VRR-NUC domain-containing protein: nanobody design notes

Target: VRR-NUC domain-containing protein, which may be shown here as a single domain: MATKEGRVQKYAKERFEALGGLVRKLSYEGRSGAPDLLVILPRGVIWFVEVKKDENTKPDPHQLREHERFRKRGANVFVVGSFKQVDKLIEHYYI
Starting nanobody, numbered like the target straight along the chain: QVQLQESGGGLVQPGGSLRLSCAASGTILSIFANGWYRQAPGKERELVASISSKDSTIYAESVEGRFTISRDNVKNTLYLQMNSLKPEDTAMYYCRDFRTQSWGQGTQVTVSS

Modelled complex:
Amino acid sequence: MATKEGRVQKYAKERFEALGGLVRKLSYEGRSGAPDLLVILPRGVIWFVEVKKDENTKPDPHQLREHERFRKRGANVFVVGSFKQVDKLIEHYYI
Amino acid sequence: QVQLQESGGGLVQPGGSLRLSCAASGTILSIFANGWYRQAPGKERELVASISSKDSTIYAESVEGRFTISRDNVKNTLYLQMNSLKPEDTAMYYCRDFRTQSWGQGTQVTVSS
């Protein structure tokens, strides 16, 4: 995977696995808008992570609506578009 | 068992200030990240501010410089100081504990135009 988005996703997976995390690609059967990654971290922490090619790319409106459905039900949904944002996500919200 | 109780919302004129509070029980806020979200009518919830267990802070661009998040670890209470309020800040404000994934019931902030 040589795309910018693919590199960010790979980095995120590697960082989450280094924390002892289980990382799975997520897709819906017959529906769009699923976050890219399901992340299960130690201490029972569950994150959904949307990966973008850069820090300036926003989720599409249908993704934003799905993220809100998740958040309303207590799920944590984060958006990352760079290695730095992945590191900041971990440092601020996990460590 | 976890409860987050927001308070401090109200009706305020543009340029005014409010201080929101979120009293927590059944969890210890200082051991993980907590934050404030808001939801305007017809819109998705958005992160306003968050504070980590080490007191580092993150702010939405739209509120940076005007809002300040803080936490009193003795009272187990999260705060949001909101200054220079604008009509676009009108929303229901929710307290969030990211470890327990808990929400409060919200407190309404209305900035009249």

All structures and all effects on binding described here come from a structure prediction model; none has been measured in a laboratory.

1. The first candidate carries one swap in the binder's CDR1, I31->E. I31 has no steady contact with the target, so the swap puts a negative charge where a greasy side chain sits off the interface. The modelled interaction gets far weaker, and the working design stays as it is. The model finds no dependable placement for this candidate, and the contacts don't explain why.

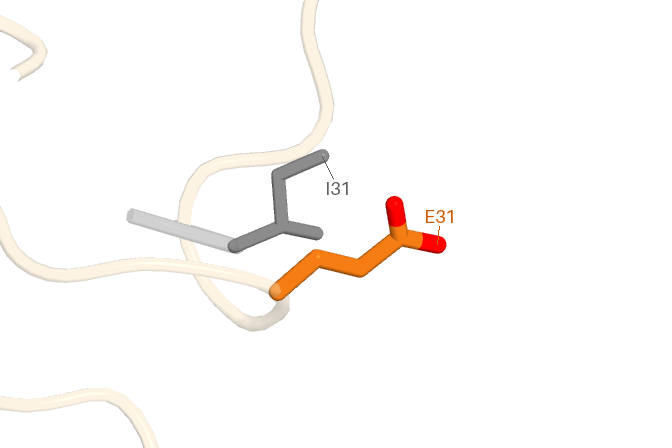
Close-up of I31->E, with the old side chain gray, the new one orange and the target's residues blue; no target residue is close enough to be drawn. The close-ups each come from a single predicted structure, whose polar contacts are dashed; the text goes by what most predictions agree on, which may be fewer bonds.

2. Two swaps come together: F32->L in CDR1 and S53->L in CDR2. Binder F32 packs against target Y93 and Y94, while the S53 side chain hydrogen-bonds to the backbone of target I95. Predicted affinity decreases sharply, and the working design is kept. The binding pose is unreliable, so the new contacts can't be read. Leucine can't replace serine's hydrogen bond, but the pair doesn't show which swap does the harm.

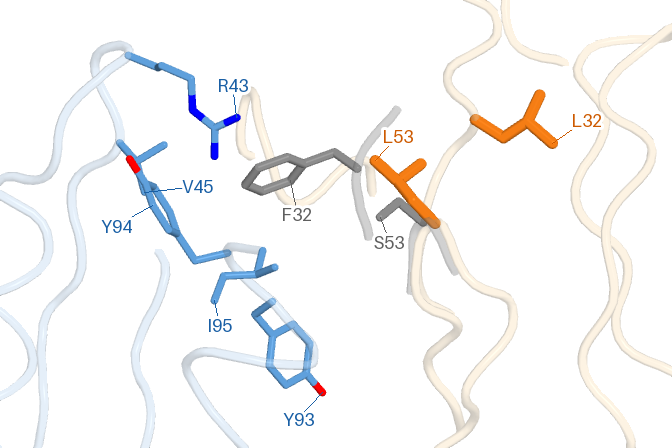
Close-up of F32->L and S53->L, laid onto the earlier design's pose, with target R43, V45, Y93, Y94 and I95.

3. The next swap is R96->V in CDR3. The R96 side chain hydrogen-bonds to the backbone of target G74 and A75, in a loop, and to N76 on the neighboring strand; it also packs on G74. This candidate underperforms the working design in silico, by a clear margin, and is dropped. Its pose is not trustworthy. A likely reason is that valine's short, nonpolar side chain can't make any of arginine's hydrogen bonds.

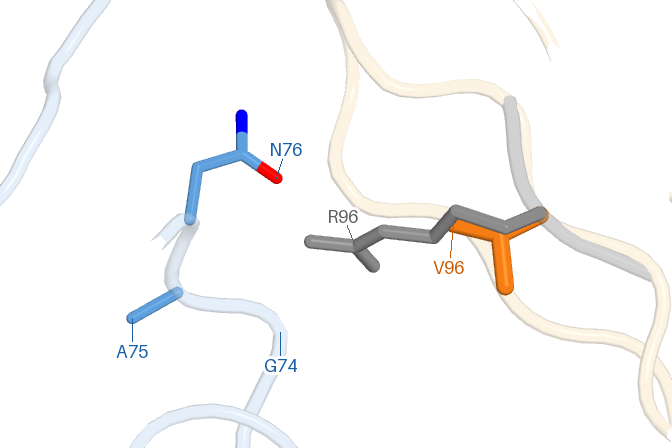
Close-up of R96->V, laid onto the earlier design's pose, with target G74, A75 and N76.

4. Here F32->L is tried alone, replacing the CDR1 phenylalanine that packs on target Y93 and Y94. The modelled interaction is again far weaker, and the working design is unchanged. This swap is therefore enough for a large predicted loss without S53->L. Leucine is still hydrophobic, though not aromatic, and with no settled pose the contacts give no firm reason.

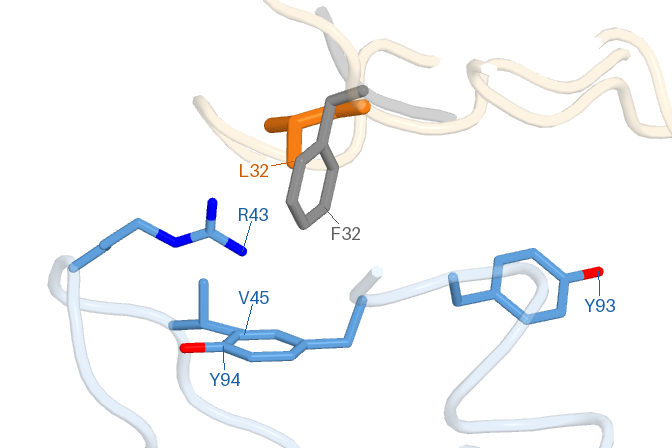
Close-up of F32->L, laid onto the earlier design's pose, with target R43, V45, Y93 and Y94.

5. In CDR2, S56->N exchanges one polar side chain for a larger one. S56 hydrogen-bonds to target H92, on a helix. Predicted affinity decreases by a large margin, so the working design stands. Asparagine could also hydrogen-bond, but the model gives no pose in which to check. Its extra bulk may be what this spot can't absorb.

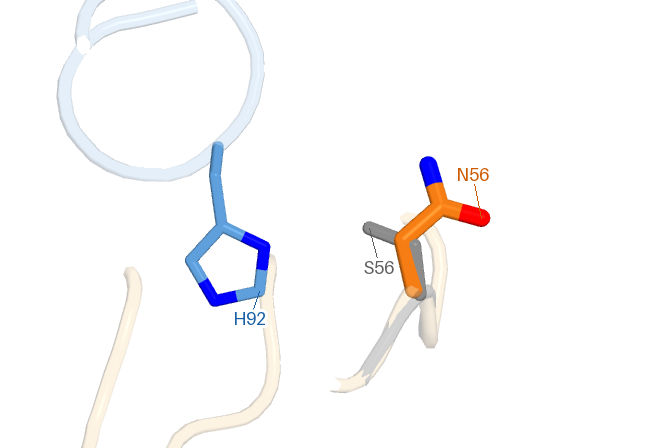
Close-up of S56->N, laid onto the earlier design's pose, with target H92.

6. This candidate pairs F32->G in CDR1 with F98->Y in CDR3. F32 packs on target Y93 and Y94; F98 packs on F78 and Y93, and its backbone hydrogen-bonds to N76. The candidate far outperforms the working design in silico and replaces it. G32 only grazes target I95, while Y98 keeps all the contacts of F98. Elsewhere, binder R99 now packs on I95 and Q101 stops packing on N76. The two swaps can't be credited separately, but glycine's presence here suggests that a large side chain at 32 is not essential.

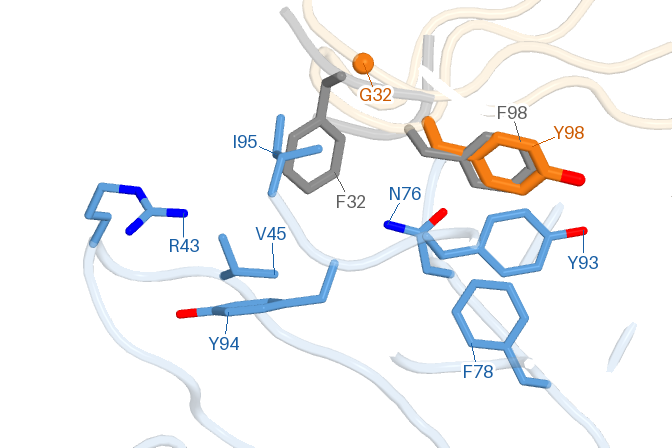
Close-up of F32->G and F98->Y, with target R43, V45, N76, F78, Y93, Y94 and I95.

7. Position 56 comes up again with S56->I, which puts a branched, nonpolar side chain where serine hydrogen-bonds to target H92. The modelled interaction becomes much weaker, and the working design is retained. No pose can be relied on. Isoleucine is bulkier than serine and can't hydrogen-bond through its side chain, and either property could plausibly hurt.

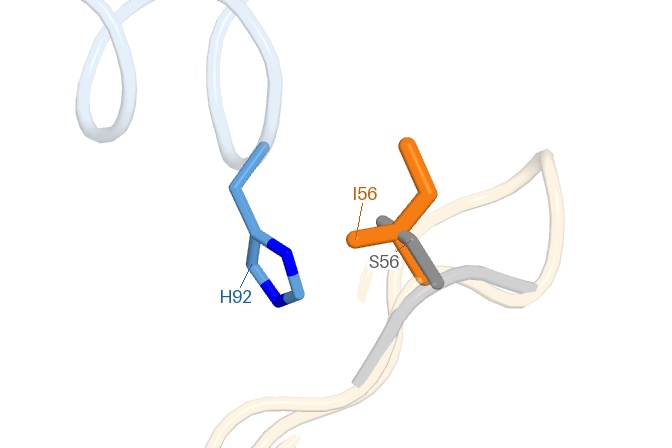
Close-up of S56->I, laid onto the earlier design's pose, with target H92.

8. A subtle swap follows in CDR2: I58->V, which trims a single carbon from a side chain packing on target K88 and H92. Even so, predicted affinity drops a long way, and the working design remains. The pose is left uncertain. Valine is still greasy, so the probable problem is a slightly poorer fill of the space beside K88 and H92.

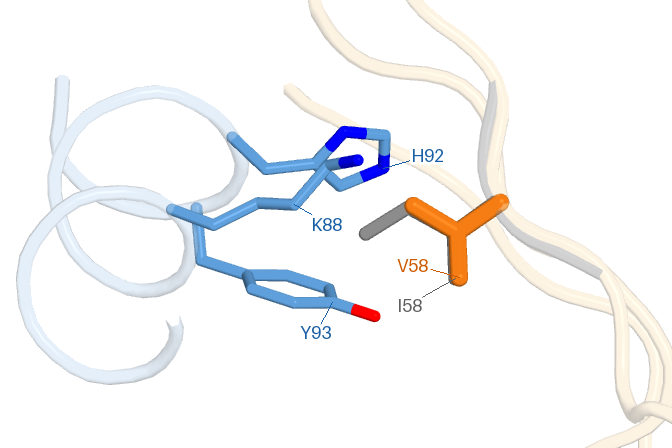
Close-up of I58->V, laid onto the earlier design's pose, with target K88, H92 and Y93.

9. S52->Y places a large aromatic ring in CDR2, where the small S52 packs on target H92. The candidate underperforms badly in silico and is not carried forward. The model can't place it with confidence. Tyrosine could in principle stack on a histidine, so the likelier difficulty is its size.

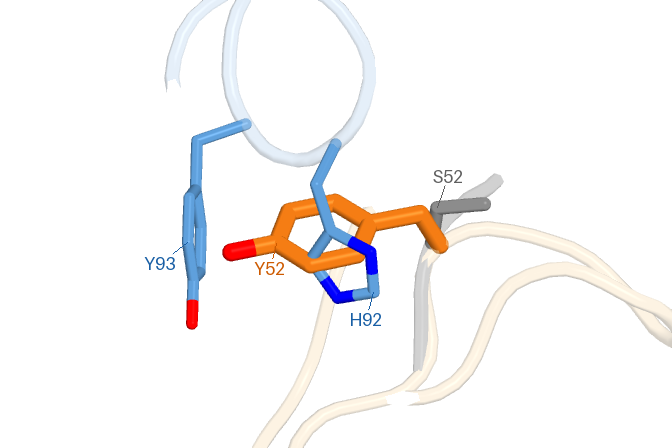
Close-up of S52->Y, laid onto the earlier design's pose, with target H92 and Y93.

10. The swap is now Y98->Q in CDR3. Y98 packs on target F78 and Y93, and its backbone hydrogen-bonds to N76. The modelled interaction gets far stronger, and this candidate becomes the working design. Q98 still packs on Y93, gives up F78, and hydrogen-bonds to N76 through its side chain. Binder R45 gains packing on R71 and Q101 on N76; S50 shifts its packing from Y93 to H92, and S56 loses its hydrogen bond to H92. A side-chain amide is a natural polar partner for N76, which may account for part of the gain.

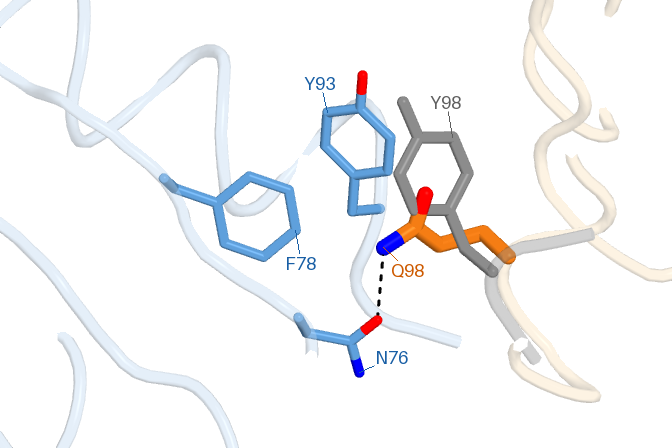
Close-up of Y98->Q, with target N76, F78 and Y93.

11. Two CDR2 swaps are combined, S50->D and S56->G. S50 hydrogen-bonds to target H92 and Y93 and packs on H92; S56 now only brushes H92. Predicted affinity falls heavily, leaving the working design in place. Yet D50 keeps both hydrogen bonds and adds packing on Y93, and G56 still brushes H92. The one loss elsewhere is R45's packing on R71. These contacts don't explain so large a drop, and the pair hides which swap matters.

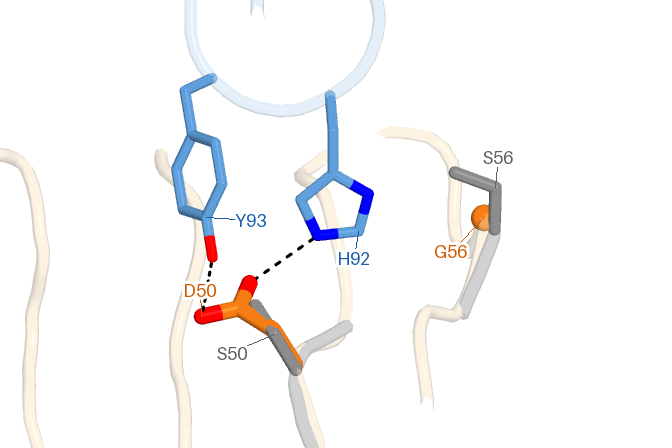
Close-up of S50->D and S56->G, with target H92 and Y93.

12. R96->P returns to the CDR3 arginine, whose side chain hydrogen-bonds to the backbone of target G74 and A75 and to N76. The candidate does far worse in silico, and the working design holds. P96 has no steady target contact, and the whole pose shifts. Binder N34 and S52 pick up new contacts around H92, I95 and E91, but A33 leaves Y93, Q39 loses its hydrogen bond to E68, and E44 no longer packs on L64. Proline's side chain can't hydrogen-bond, which probably costs the binder its hold on the G74 loop.

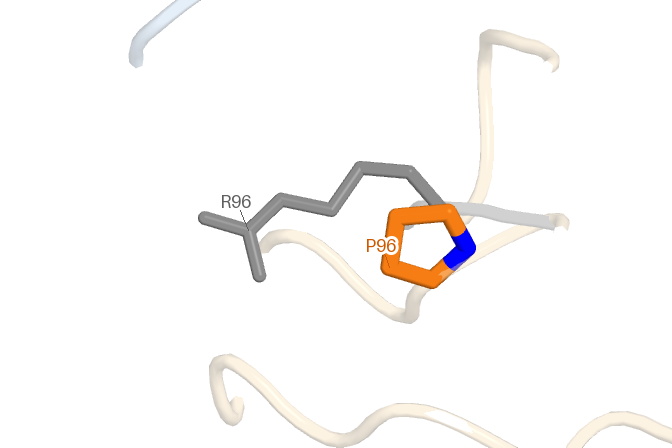
Close-up of R96->P, with the old binder laid onto the new pose; no target residue is close enough to be drawn.

13. This pair is I31->V in CDR1 and R99->L in CDR3. I31 only skims target I95, while R99 packs on it. Predicted affinity stays about the same, and the working design is not replaced. V31 and L99 both just skim I95. The lost packing by R99 seems to matter little, perhaps because I95 offers no charge for an arginine to pair with.

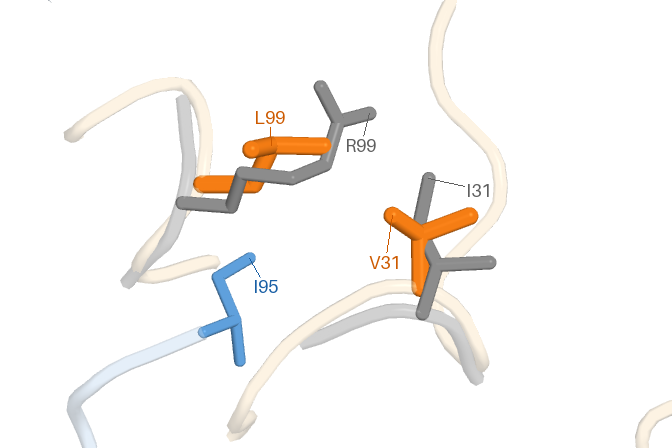
Close-up of I31->V and R99->L, with target I95.

14. I31->R in CDR1 is joined by I58->N in CDR2. I31 barely meets target I95; I58 packs on K88 and H92. The modelled interaction is far weaker, so the working design continues unchanged. No reliable pose emerges. Asparagine is polar and a poor stand-in for isoleucine's greasy packing, but the arginine may contribute too.

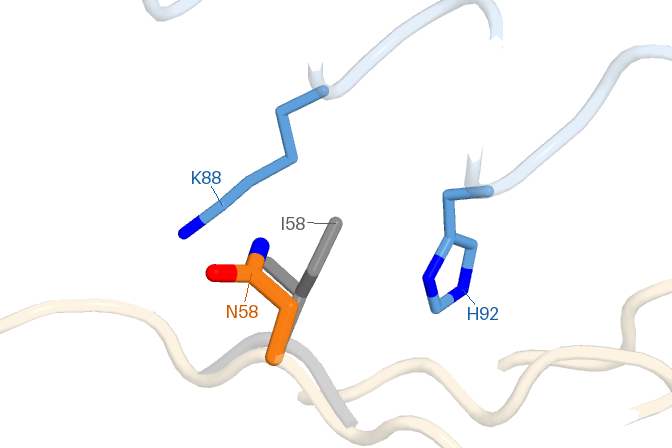
Close-up of I58->N, laid onto the earlier design's pose, with target K88 and H92.

15. R96->Q keeps a polar side chain at the CDR3 position that hydrogen-bonds to the G74 and A75 backbone and to N76. Predicted affinity decreases greatly, and the working design stays. Q96 merely grazes N76. Binder R45 stops packing on E68 and R71, and Q101 loses its hydrogen bond to the G74 backbone. Glutamine can hydrogen-bond but is shorter than arginine and uncharged, so it probably can't span the same contacts.

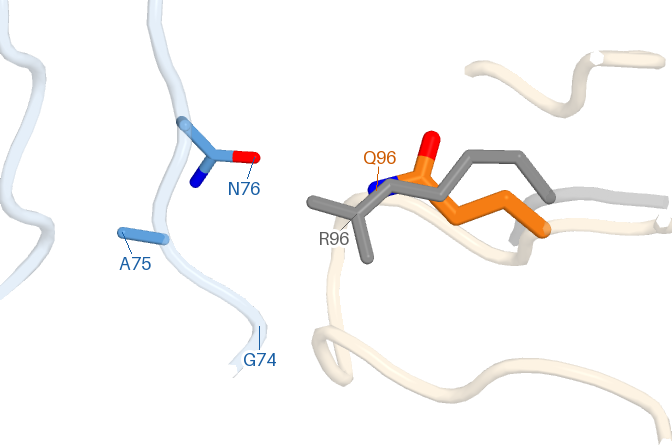
Close-up of R96->Q, with target G74, A75 and N76.

16. In CDR2, S50->M and I58->Q are made together. S50 hydrogen-bonds to target H92 and Y93 and packs on H92, next to I58 on K88 and H92. The candidate falls far short of the working design in silico and is set aside. Its pose is unresolved. Methionine can't donate serine's hydrogen bonds and glutamine is less greasy than isoleucine, but the two effects can't be separated.

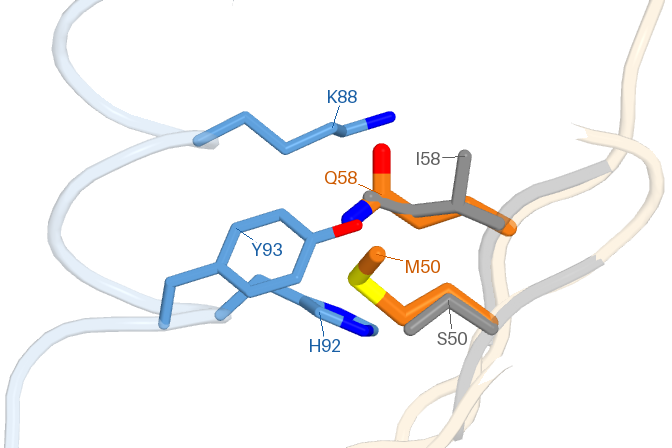
Close-up of S50->M and I58->Q, laid onto the earlier design's pose, with target K88, H92 and Y93.

17. A33->E in CDR1 comes with I58->Y in CDR2. The small A33 packs on target Y93, and I58 packs on K88 and H92. The modelled interaction weakens severely, and the working design is kept. Again no placement can be trusted. Both new side chains are larger than the old ones, so crowding is a reasonable guess, with neither swap singled out.

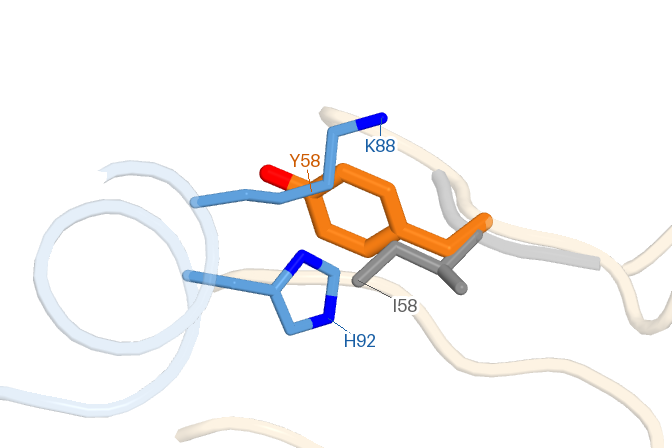
Close-up of I58->Y, laid onto the earlier design's pose, with target K88 and H92.

18. I28->D replaces a greasy CDR1 residue that has no steady target contact with a negatively charged one. The candidate plainly outperforms the working design in silico and takes its place. D28 makes no steady contact either, so the contacts don't explain the gain.

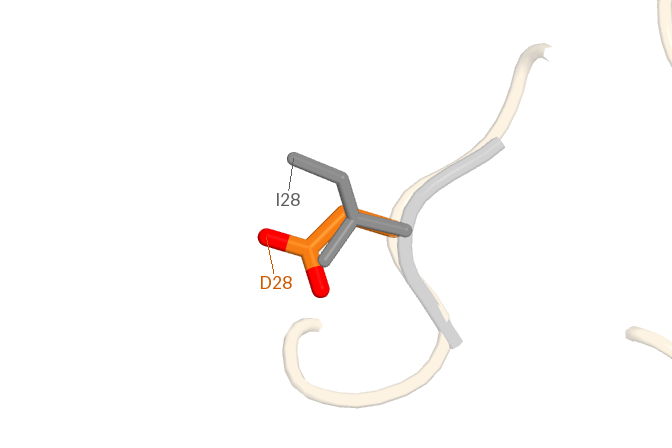
Close-up of I28->D; no target residue is close enough to be drawn.

The best design overall is this last candidate, which carries I28->D, F32->G and F98->Q relative to the start. Its predicted binding is far better than the starting nanobody's, and its modelled interface is confident.

Best design: QVQLQESGGGLVQPGGSLRLSCAASGTDLSIGANGWYRQAPGKERELVASISSKDSTIYAESVEGRFTISRDNVKNTLYLQMNSLKPEDTAMYYCRDQRTQSWGQGTQVTVSS

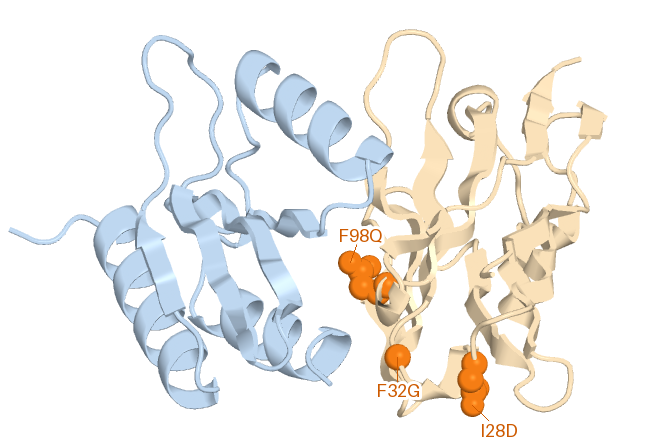
The whole final complex, with the target pale blue, the binder pale orange, and the side chains that differ from the start as orange spheres.

What this target wants from a binder

The predictions favor a CDR3 that reads the G74 to N76 stretch with polar side chains. R96 is the clearest case: valine, proline and glutamine all lose there, so a long, charged arginine looks hard to replace. At 98, glutamine does better than tyrosine, pairing with N76 while packing on Y93.

Against the helix carrying K88, H92 and Y93, CDR2 is best left compact. Serine is favored at 56 over asparagine and isoleucine, and at 52 over tyrosine. Serine also looks suitable at 50, though its replacements were only tried in pairs. Isoleucine at 58 packs on K88 and H92, and even valine costs a lot.

In CDR1, leucine at 32 is best avoided, while glycine is acceptable alongside the changes at 98. Glutamate at 31 is unfavorable, aspartate at 28 is favorable, and neither effect is explained by contacts. A33 suits the space by Y93, but its only replacement came with another swap.

The framework also carries much of the interface: binder R45 forms a salt bridge with target E68, Q39 hydrogen-bonds to E68, E44 packs along L64, R65 and E68, and W103 meets R71. None of these was varied, so keeping them is a cautious choice rather than a tested one.